Side-chain substitutions in a nanobody against a DUF465 domain-containing protein

The helical site considered here, on a DUF465 domain-containing protein from Thermodesulfobacteriota, mixes nonpolar side chains with closely spaced acids and bases. A binder has to cover this surface without stranding charges away from water, and any charge it brings may meet both a partner and a repelling neighbour.

Target sequence: MEPRDEAIAKILVKESEEFRREMEAHQRYERILEELNRRPHLTPEEEMERKKIQKLKLAGKDRMARMILAYRKAHPEVGS

Starting nanobody sequence: EVQLVESGGGLVQAGGSLRLSCVASGITISNNLIAWYRQPPGNERDWVATIFNKYIQYADSVKGRFTVSRDNAKNTLYLQMNSLEPEDTATYYCWDNVNSIWGQGTLVTVSS

Co-folded model of the target and the binder:
């Protein structure tokens, strides 16, 4: 994450309930992935779960990136 | 169209138990990350618990007292709340991460 975008993310954590929820969901997906990654092998169903979680986590990151971009456009002075 | 509807709230004495329901339509709850949140009077919403498939996570403040379960045939998520404390008084919501949809909430009041 670029330093300007990281600064905006810190602002959004304080100002946006929606952004906070996406951050929390991201953390929950990460905890599941950490558990799956500790296992010596996964069943085919668990492999599908891992891929689905990775996709959902990425989708959440994309939503957060769009919120950061919207904030940056509305506040061009921040983090320049 | 995605909808979540919470129910089962009410007045209960401290030390008591209550079970909340979150009925979903337009999604299959076992496929999405669904979370319970609560909003105490005059405060912001706080995270309570999250379920994704078989993975369940709890906030420290409710660990050991609250249990999440799911009935896939009814497309319903449950929150079993035991050993209730006055601090658990709040409106409880379920939330679907994928669609960013809240239910309308169900009020839980715990009297001392």
């Amino acid at each position: 994450m670029e330093p300007r975008d990281e600064a905006i993310a810190k602002i959004l954590v304080k100002e946006s309930e929606e952004f906070r929820r996406e951050m929390e969901a991201h953390q929950r997906y990460e905890r599941i992935l950490e558990e799956l990654n500790r296992r010596p092998h996964l069943t085919p169903e668990e492999e599908m779960e891992r891929k689905k979680i990775q996709k959902l986590k990425l989708a959440g990151k994309d939503r957060m990136a769009r919120m950061i971009l919207a904030y940056r456009k509305a506040h061009p002075e921040v983090g320049s | 169209e995605v909808q979540l509807v919470e129910s089962g709230g009410g007045l209960v004495q401290a030390g008591g138990s209550l079970r909340l329901s979150c009925v979903a339509s337009g999604i299959t709850i076992s496929n999405n990350l669904i979370a319970w949140y609560r909003q105490p009077p005059g405060n912001e919403r706080d995270w309570v618990a999250t379920i994704f498939n078989k993975y369940i996570q709890y906030a420290d403040s409710v660990k050991g007292r609250f249990t999440v379960s799911r009935d896939n045939a009814k497309n319903t998520l449950y929150l079993q709340m035991n050993s209730l404390e006055p601090e658990d008084t709040a409106t409880y919501y379920c939330w679907d991460n994928v669609n960013s949809i809240w239910g309308q909430g169900t009020l839980v009041t715990v009297s001392s």

All structures and all shifts in binding described here are computed, and none has been checked experimentally. Residues are numbered sequentially along each chain, not by an antibody scheme.

In the starting model, the nanobody's CDR2 places F52 against target Y29, I32, K52, I53 and L56, while binder Y55 lies on target I32, E35 and L36 and hydrogen-bonds to E49. Binder L33 in CDR1 and N97 in CDR3 both meet target Y29. The framework also takes part, with Y37 and W102 against target R21 and W47 against target R28.

The first variant, F52→L/N53→F/N97→E, comes out ahead of the starting design in the prediction. The smaller L52 keeps target Y29, I53 and L56 but gives up I32 and K52. Binder F53 replaces a hydrogen bond to target E49 with packing across E49, K52 and I53. Binder E97 leaves target Y29 for a salt bridge with R63, close to the like charge of E22. The new aromatic surface and the new ion pair are both plausible contributors, though they are not separated here. All three substitutions are carried forward.

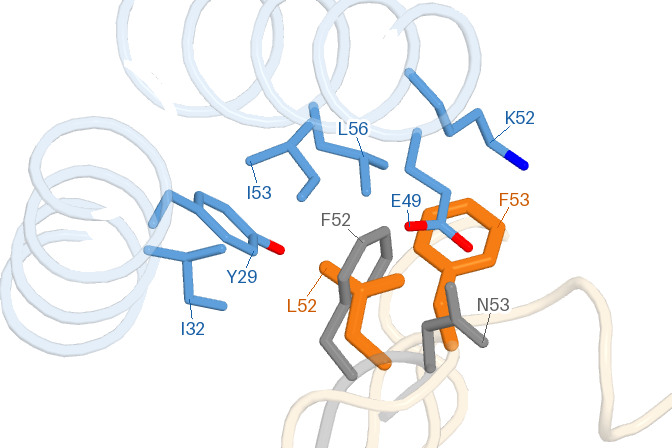
F52→L/N53→F near target Y29, E49, K52, I53 and L56, with old side chains in gray, new ones in orange and target residues in blue. Each close-up shows one of several predicted models, with close polar atoms joined by dashes; the discussion ignores those that don't recur across predictions.

F53→G underperforms the best design so far in silico. The ring that covered target E49, K52 and I53 is gone, and glycine only grazes E49. The hydrogen bonds from binder Y55 to target E49 and from binder Q57 to the backbone of target R28 also disappear. Lost packing and a more flexible CDR2 probably both matter, and F53 stays.

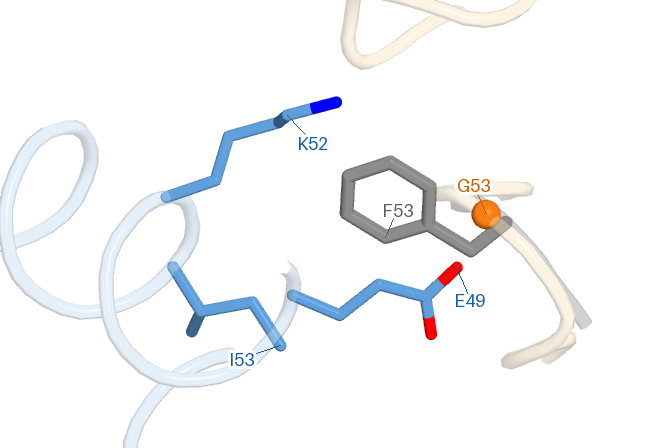
F53→G beside target E49, K52 and I53.

With L52→Y/K54→N, the modelled interface deteriorates. Tyrosine retains target I53 and L56 but loses Y29. Asparagine finds no lasting partner, so the salt bridge to target E46 is forfeited, although the unfavourable approach to R39 goes with it. Either a hydroxyl in nonpolar surroundings or the missing ion pair could be responsible, and neither substitution is kept.

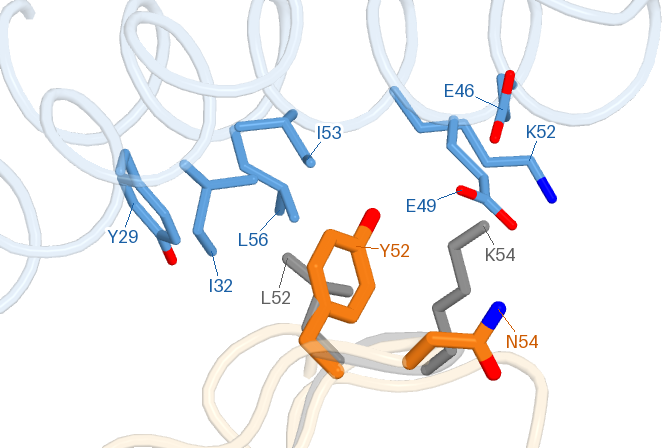
L52→Y/K54→N with target Y29, E46, I53 and L56 among the surrounding residues.

Restoring the original residue by L52→F leaves the prediction about level. Phenylalanine touches target K52, I53 and L56, where leucine touches Y29, I53 and L56. This patch seems to accept either hydrocarbon side chain, which suggests that the first variant's gain came from binder position 53, 97 or both. L52 is retained.

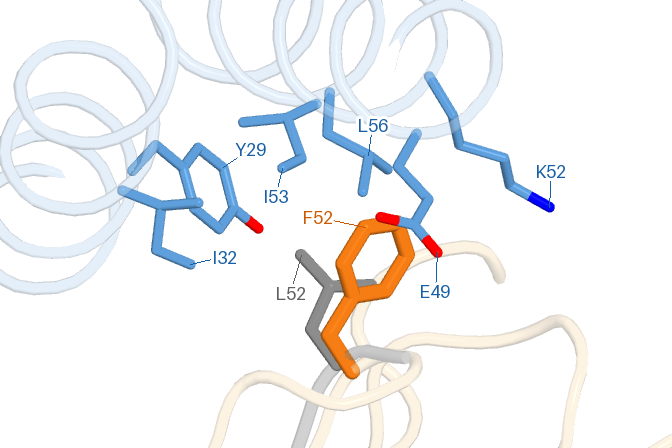
L52→F among target Y29, I32, E49, K52, I53 and L56.

Y55→M comes out behind in the prediction. Methionine still lies against target I32 and L36, but it lacks tyrosine's packing on E49 and I53 and its hydrogen bond to E49. Binder L52 and F53 lose some packing too. Tyrosine, which stays, apparently suits this boundary because its ring covers nonpolar residues while its hydroxyl reaches a carboxylate.

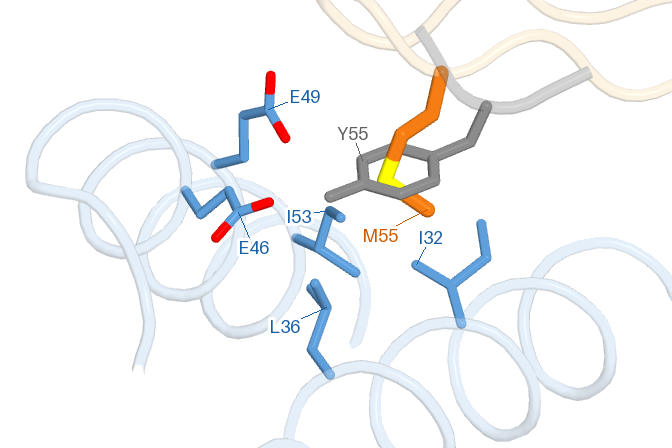
Y55→M near target I32, L36, E46, E49 and I53.

The variant F53→S/K54→R underperforms in silico and is not kept. Serine hydrogen-bonds to target E49 but no longer covers K52 or I53, while arginine extends the salt bridging from target E46 to E45 and E49. Binder Y55 and Q57 again lose their hydrogen bonds. The new polar contacts, which must compete with water, may be too little to repay these losses.

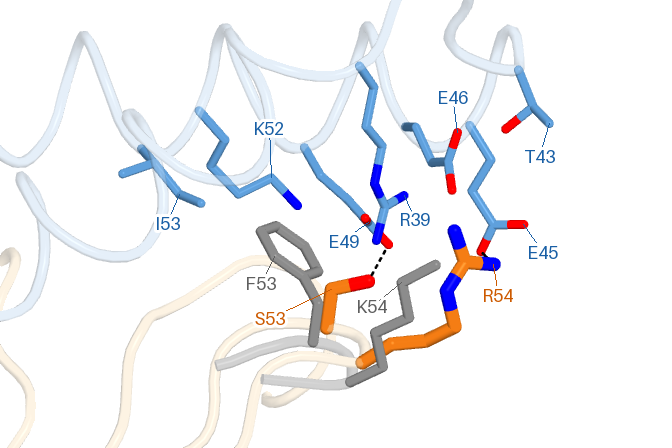
F53→S/K54→R near target R39, E45, E46, E49, K52 and I53.

L52→F/Q57→Y/V98→W falls far behind in the prediction and is set aside. The variant cannot be placed reliably on the target, so no new contacts are available to explain the result. Beforehand, binder Q57 hydrogen-bonds to the backbone of target R28 and rests on R28 and I32, while binder V98 only brushes target L56. Because L52→F alone is neutral, suspicion falls on the added bulk at 57, 98 or both.

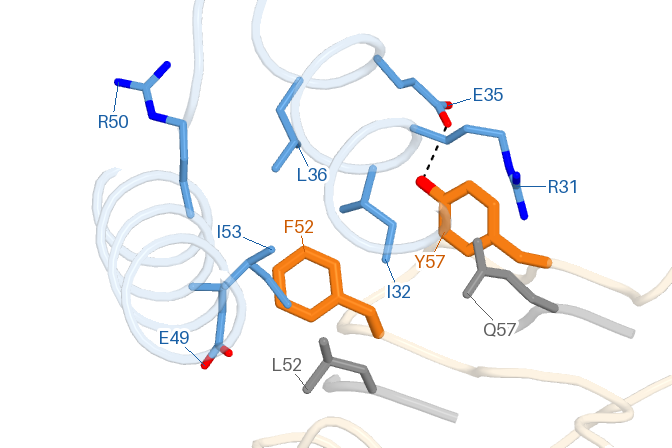
L52→F/Q57→Y with target R31, I32, E35, L36, E49, R50 and I53.

The modelled interface deteriorates with L33→D/F53→I/W95→Y. Binder position 33 shifts from target Y29 to L56, setting a carboxylate against a nonpolar side chain. Isoleucine meets target M48, E49 and K52, with a backbone hydrogen bond to E49, but misses target I53. Binder Y95 scarcely reaches target R21, on which the tryptophan rested. Binder L52 also loses target Y29 and L56. The cost cannot be assigned to one substitution, and none is carried forward.

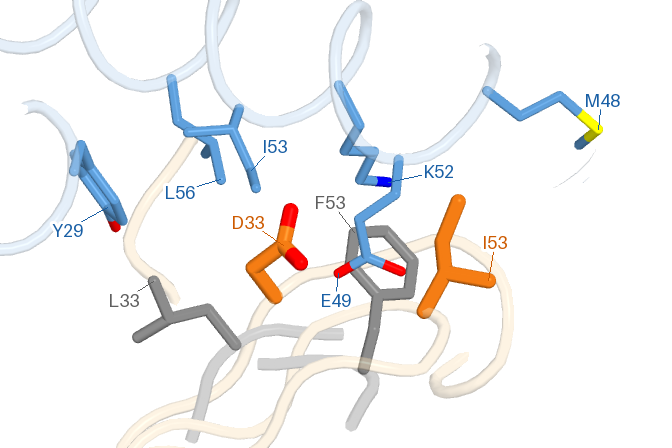
L33→D/F53→I near target Y29, M48, E49, K52, I53 and L56.

L52→Q underperforms the best design so far in silico. Leucine's contacts with target Y29, I53 and L56 give way to a glancing touch on E49, and binder Y55 loses its hydrogen bond. Glutamine is close to leucine in size, so its polar amide is the likely difficulty in this nonpolar patch. Leucine stays.

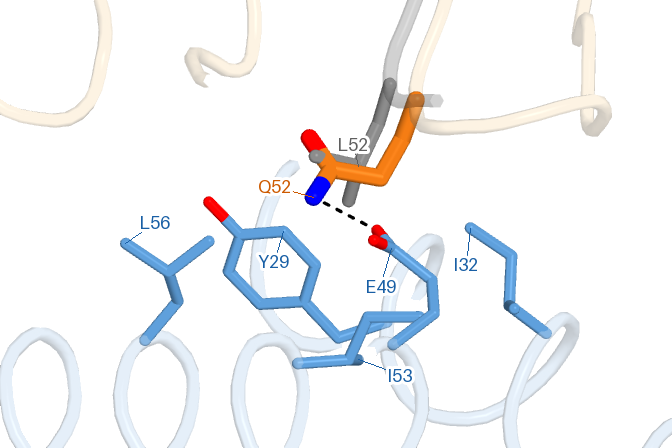
L52→Q among target Y29, I32, E49, I53 and L56.

With S100→R, the modelled interface improves greatly. Serine in this CDR3 position has no consistent partner, whereas arginine forms salt bridges with target E18 and E22 and lies against R63. Its length probably lets it engage surface that serine cannot reach. The gain comes despite the nearby positive charges of target R21 and R63 and some lost packing at binder L52. This variant becomes the best design so far.

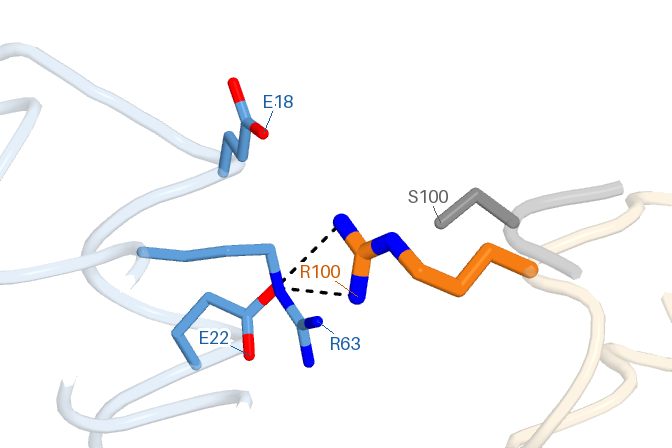
S100→R beside target E18, E22 and R63.

On that background, K54→R makes no appreciable difference to the prediction. Lysine pairs with target E46 near the like-charged R39, and arginine pairs with E45 and E49 instead. Either base appears adequate for this acidic cluster, and K54 is retained. The result also points to serine as the likelier liability in F53→S/K54→R.

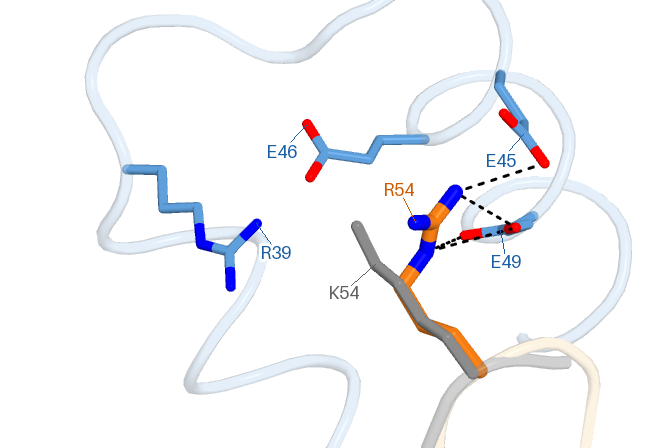
K54→R near target R39, E45, E46 and E49.

F53→Q/V98→L comes out behind in the prediction and is dropped. Glutamine keeps only target E49 of the surface that phenylalanine covered, and binder Y55 loses its hydrogen bond to that residue. Leucine makes fuller contact with target L56 than valine did. The losses around CDR2 plausibly outweigh that addition, although the substitutions are not tested separately.

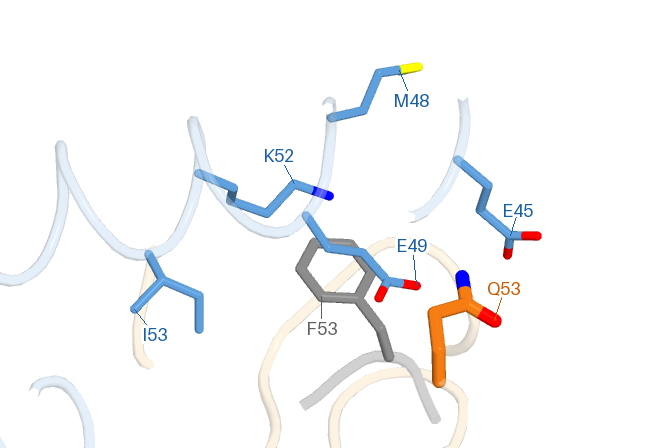
F53→Q near target E45, M48, E49, K52 and I53.

L33→S/V98→D outperforms the best design so far in silico. Binder L33, which in this background rests on target L56, becomes a serine that contacts and hydrogen-bonds to target Y29. Aspartate exchanges valine's marginal contact with target L56 for a salt bridge to K52, and binder E97 regains its bridge to target R63. Each new side chain has a complementary polar partner, so either may contribute. Both are carried forward.

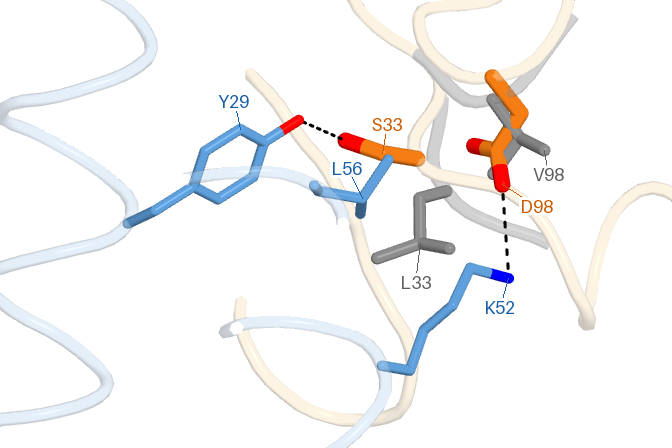
L33→S/V98→D beside target Y29, K52 and L56.

The variant F53→K/W95→Y/R100→Q finishes roughly even in the prediction and is not adopted. Lysine keeps target E49 but loses M48 and K52, and tyrosine sits more fully on target R21 than tryptophan now does. Glutamine still lies against target R63, shedding both the salt bridge to E22 and the repulsion from R21 and R63. Binder R45 gains a bridge to target E17. Gains and losses may cancel, so neither F53 nor a charge at binder position 100 appears indispensable in every context.

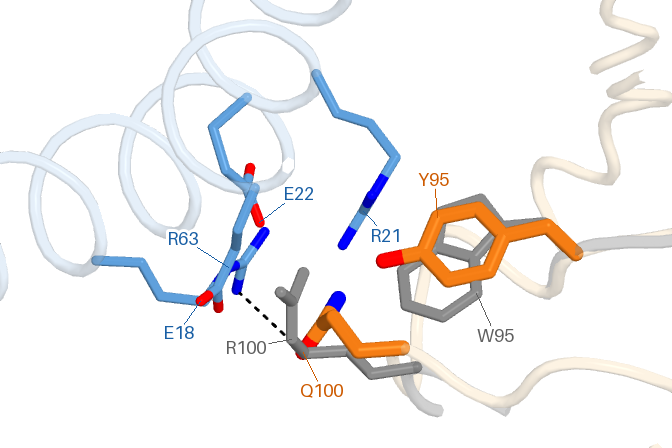
W95→Y/R100→Q near target E18, R21, E22 and R63.

With L52→E, the modelled interface deteriorates sharply. Leucine rests on target Y29 and I53, whereas the glutamate variant yields no dependable binding geometry. A reasonable inference, consistent with L52→Q, is that this patch disfavours polar groups and makes a charge especially costly to bury. L52 remains.

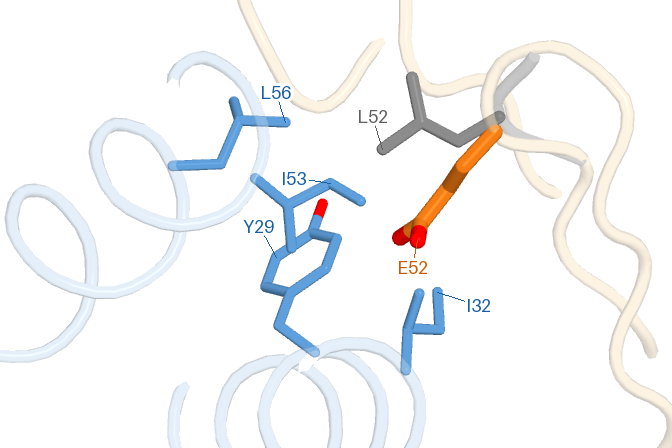
L52→E, superimposed on the earlier design's pose, with target Y29, I32, I53 and L56.

T50→K/F53→E/W95→Y underperforms by a wide margin in silico, and its position on the target is too uncertain for contacts to be read. Before substitution, binder T50 and W95 only skim target R28 and R21, respectively, while binder F53 covers target M48, E49 and K52. Lysine near target R28 and glutamate near target E49 could each introduce repulsion, but this is conjecture. The variant is not kept.

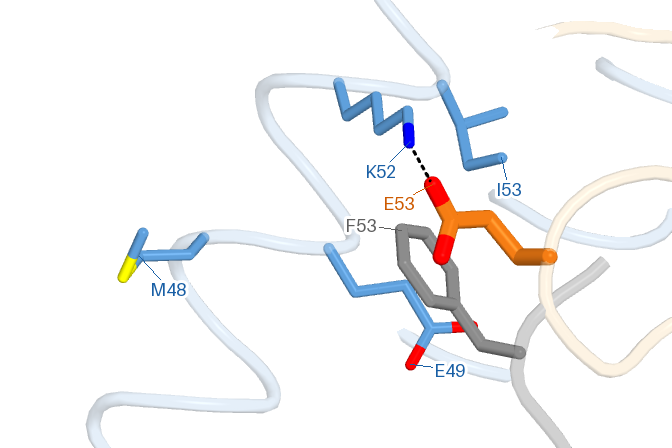
F53→E with target M48, E49, K52 and I53.

The best design overall carries L33→S/F52→L/N53→F/N97→E/V98→D/S100→R. It comes out far ahead of the starting nanobody in the prediction, and its interface is modelled with confidence.

Final nanobody sequence: EVQLVESGGGLVQAGGSLRLSCVASGITISNNSIAWYRQPPGNERDWVATILFKYIQYADSVKGRFTVSRDNAKNTLYLQMNSLEPEDTATYYCWDEDNRIWGQGTLVTVSS

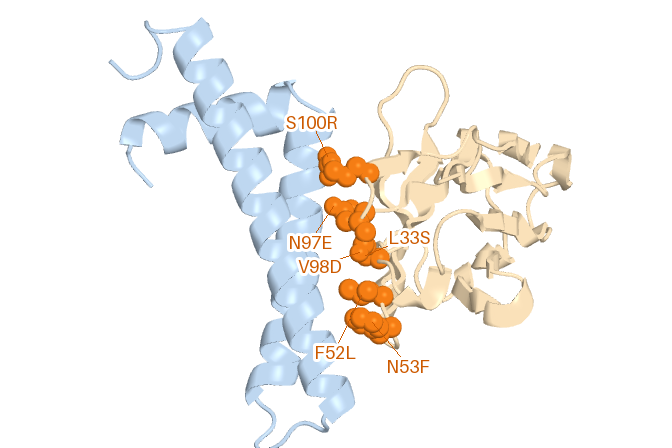
The final complex, with the target in pale blue, the binder in pale orange and side chains that differ from the start as orange spheres.

The predictions favour a binder whose CDR2 brings nonpolar surface to target Y29, I32, L36 and I53. Binder position 52 does best with leucine or phenylalanine, and position 55 with a tyrosine that both packs and hydrogen-bonds to target E49. Phenylalanine is the best-supported choice at binder position 53, where it covers target M48, E49 and K52. Binder Q57 and the framework aromatics Y37, W47 and W102 extend the interface over target R21 and R28, although their individual contributions are untested.

Around that core, the predictions favour polar side chains matched to their local partners. The clearest single gain is a long side chain at binder position 100, where arginine reaches target E22 and R63. Lysine or arginine serves at binder position 54. Binder E97 facing target R63, D98 facing target K52 and S33 facing target Y29 are supported as parts of combined substitutions. The changes to avoid are an amide or acid at binder position 52, removal of the side chain at 53 and methionine in place of tyrosine at 55. Less certainly, the models also disfavour large aromatics introduced together at 57 and 98, and new charges at 50 and 53 that face like charges on the target.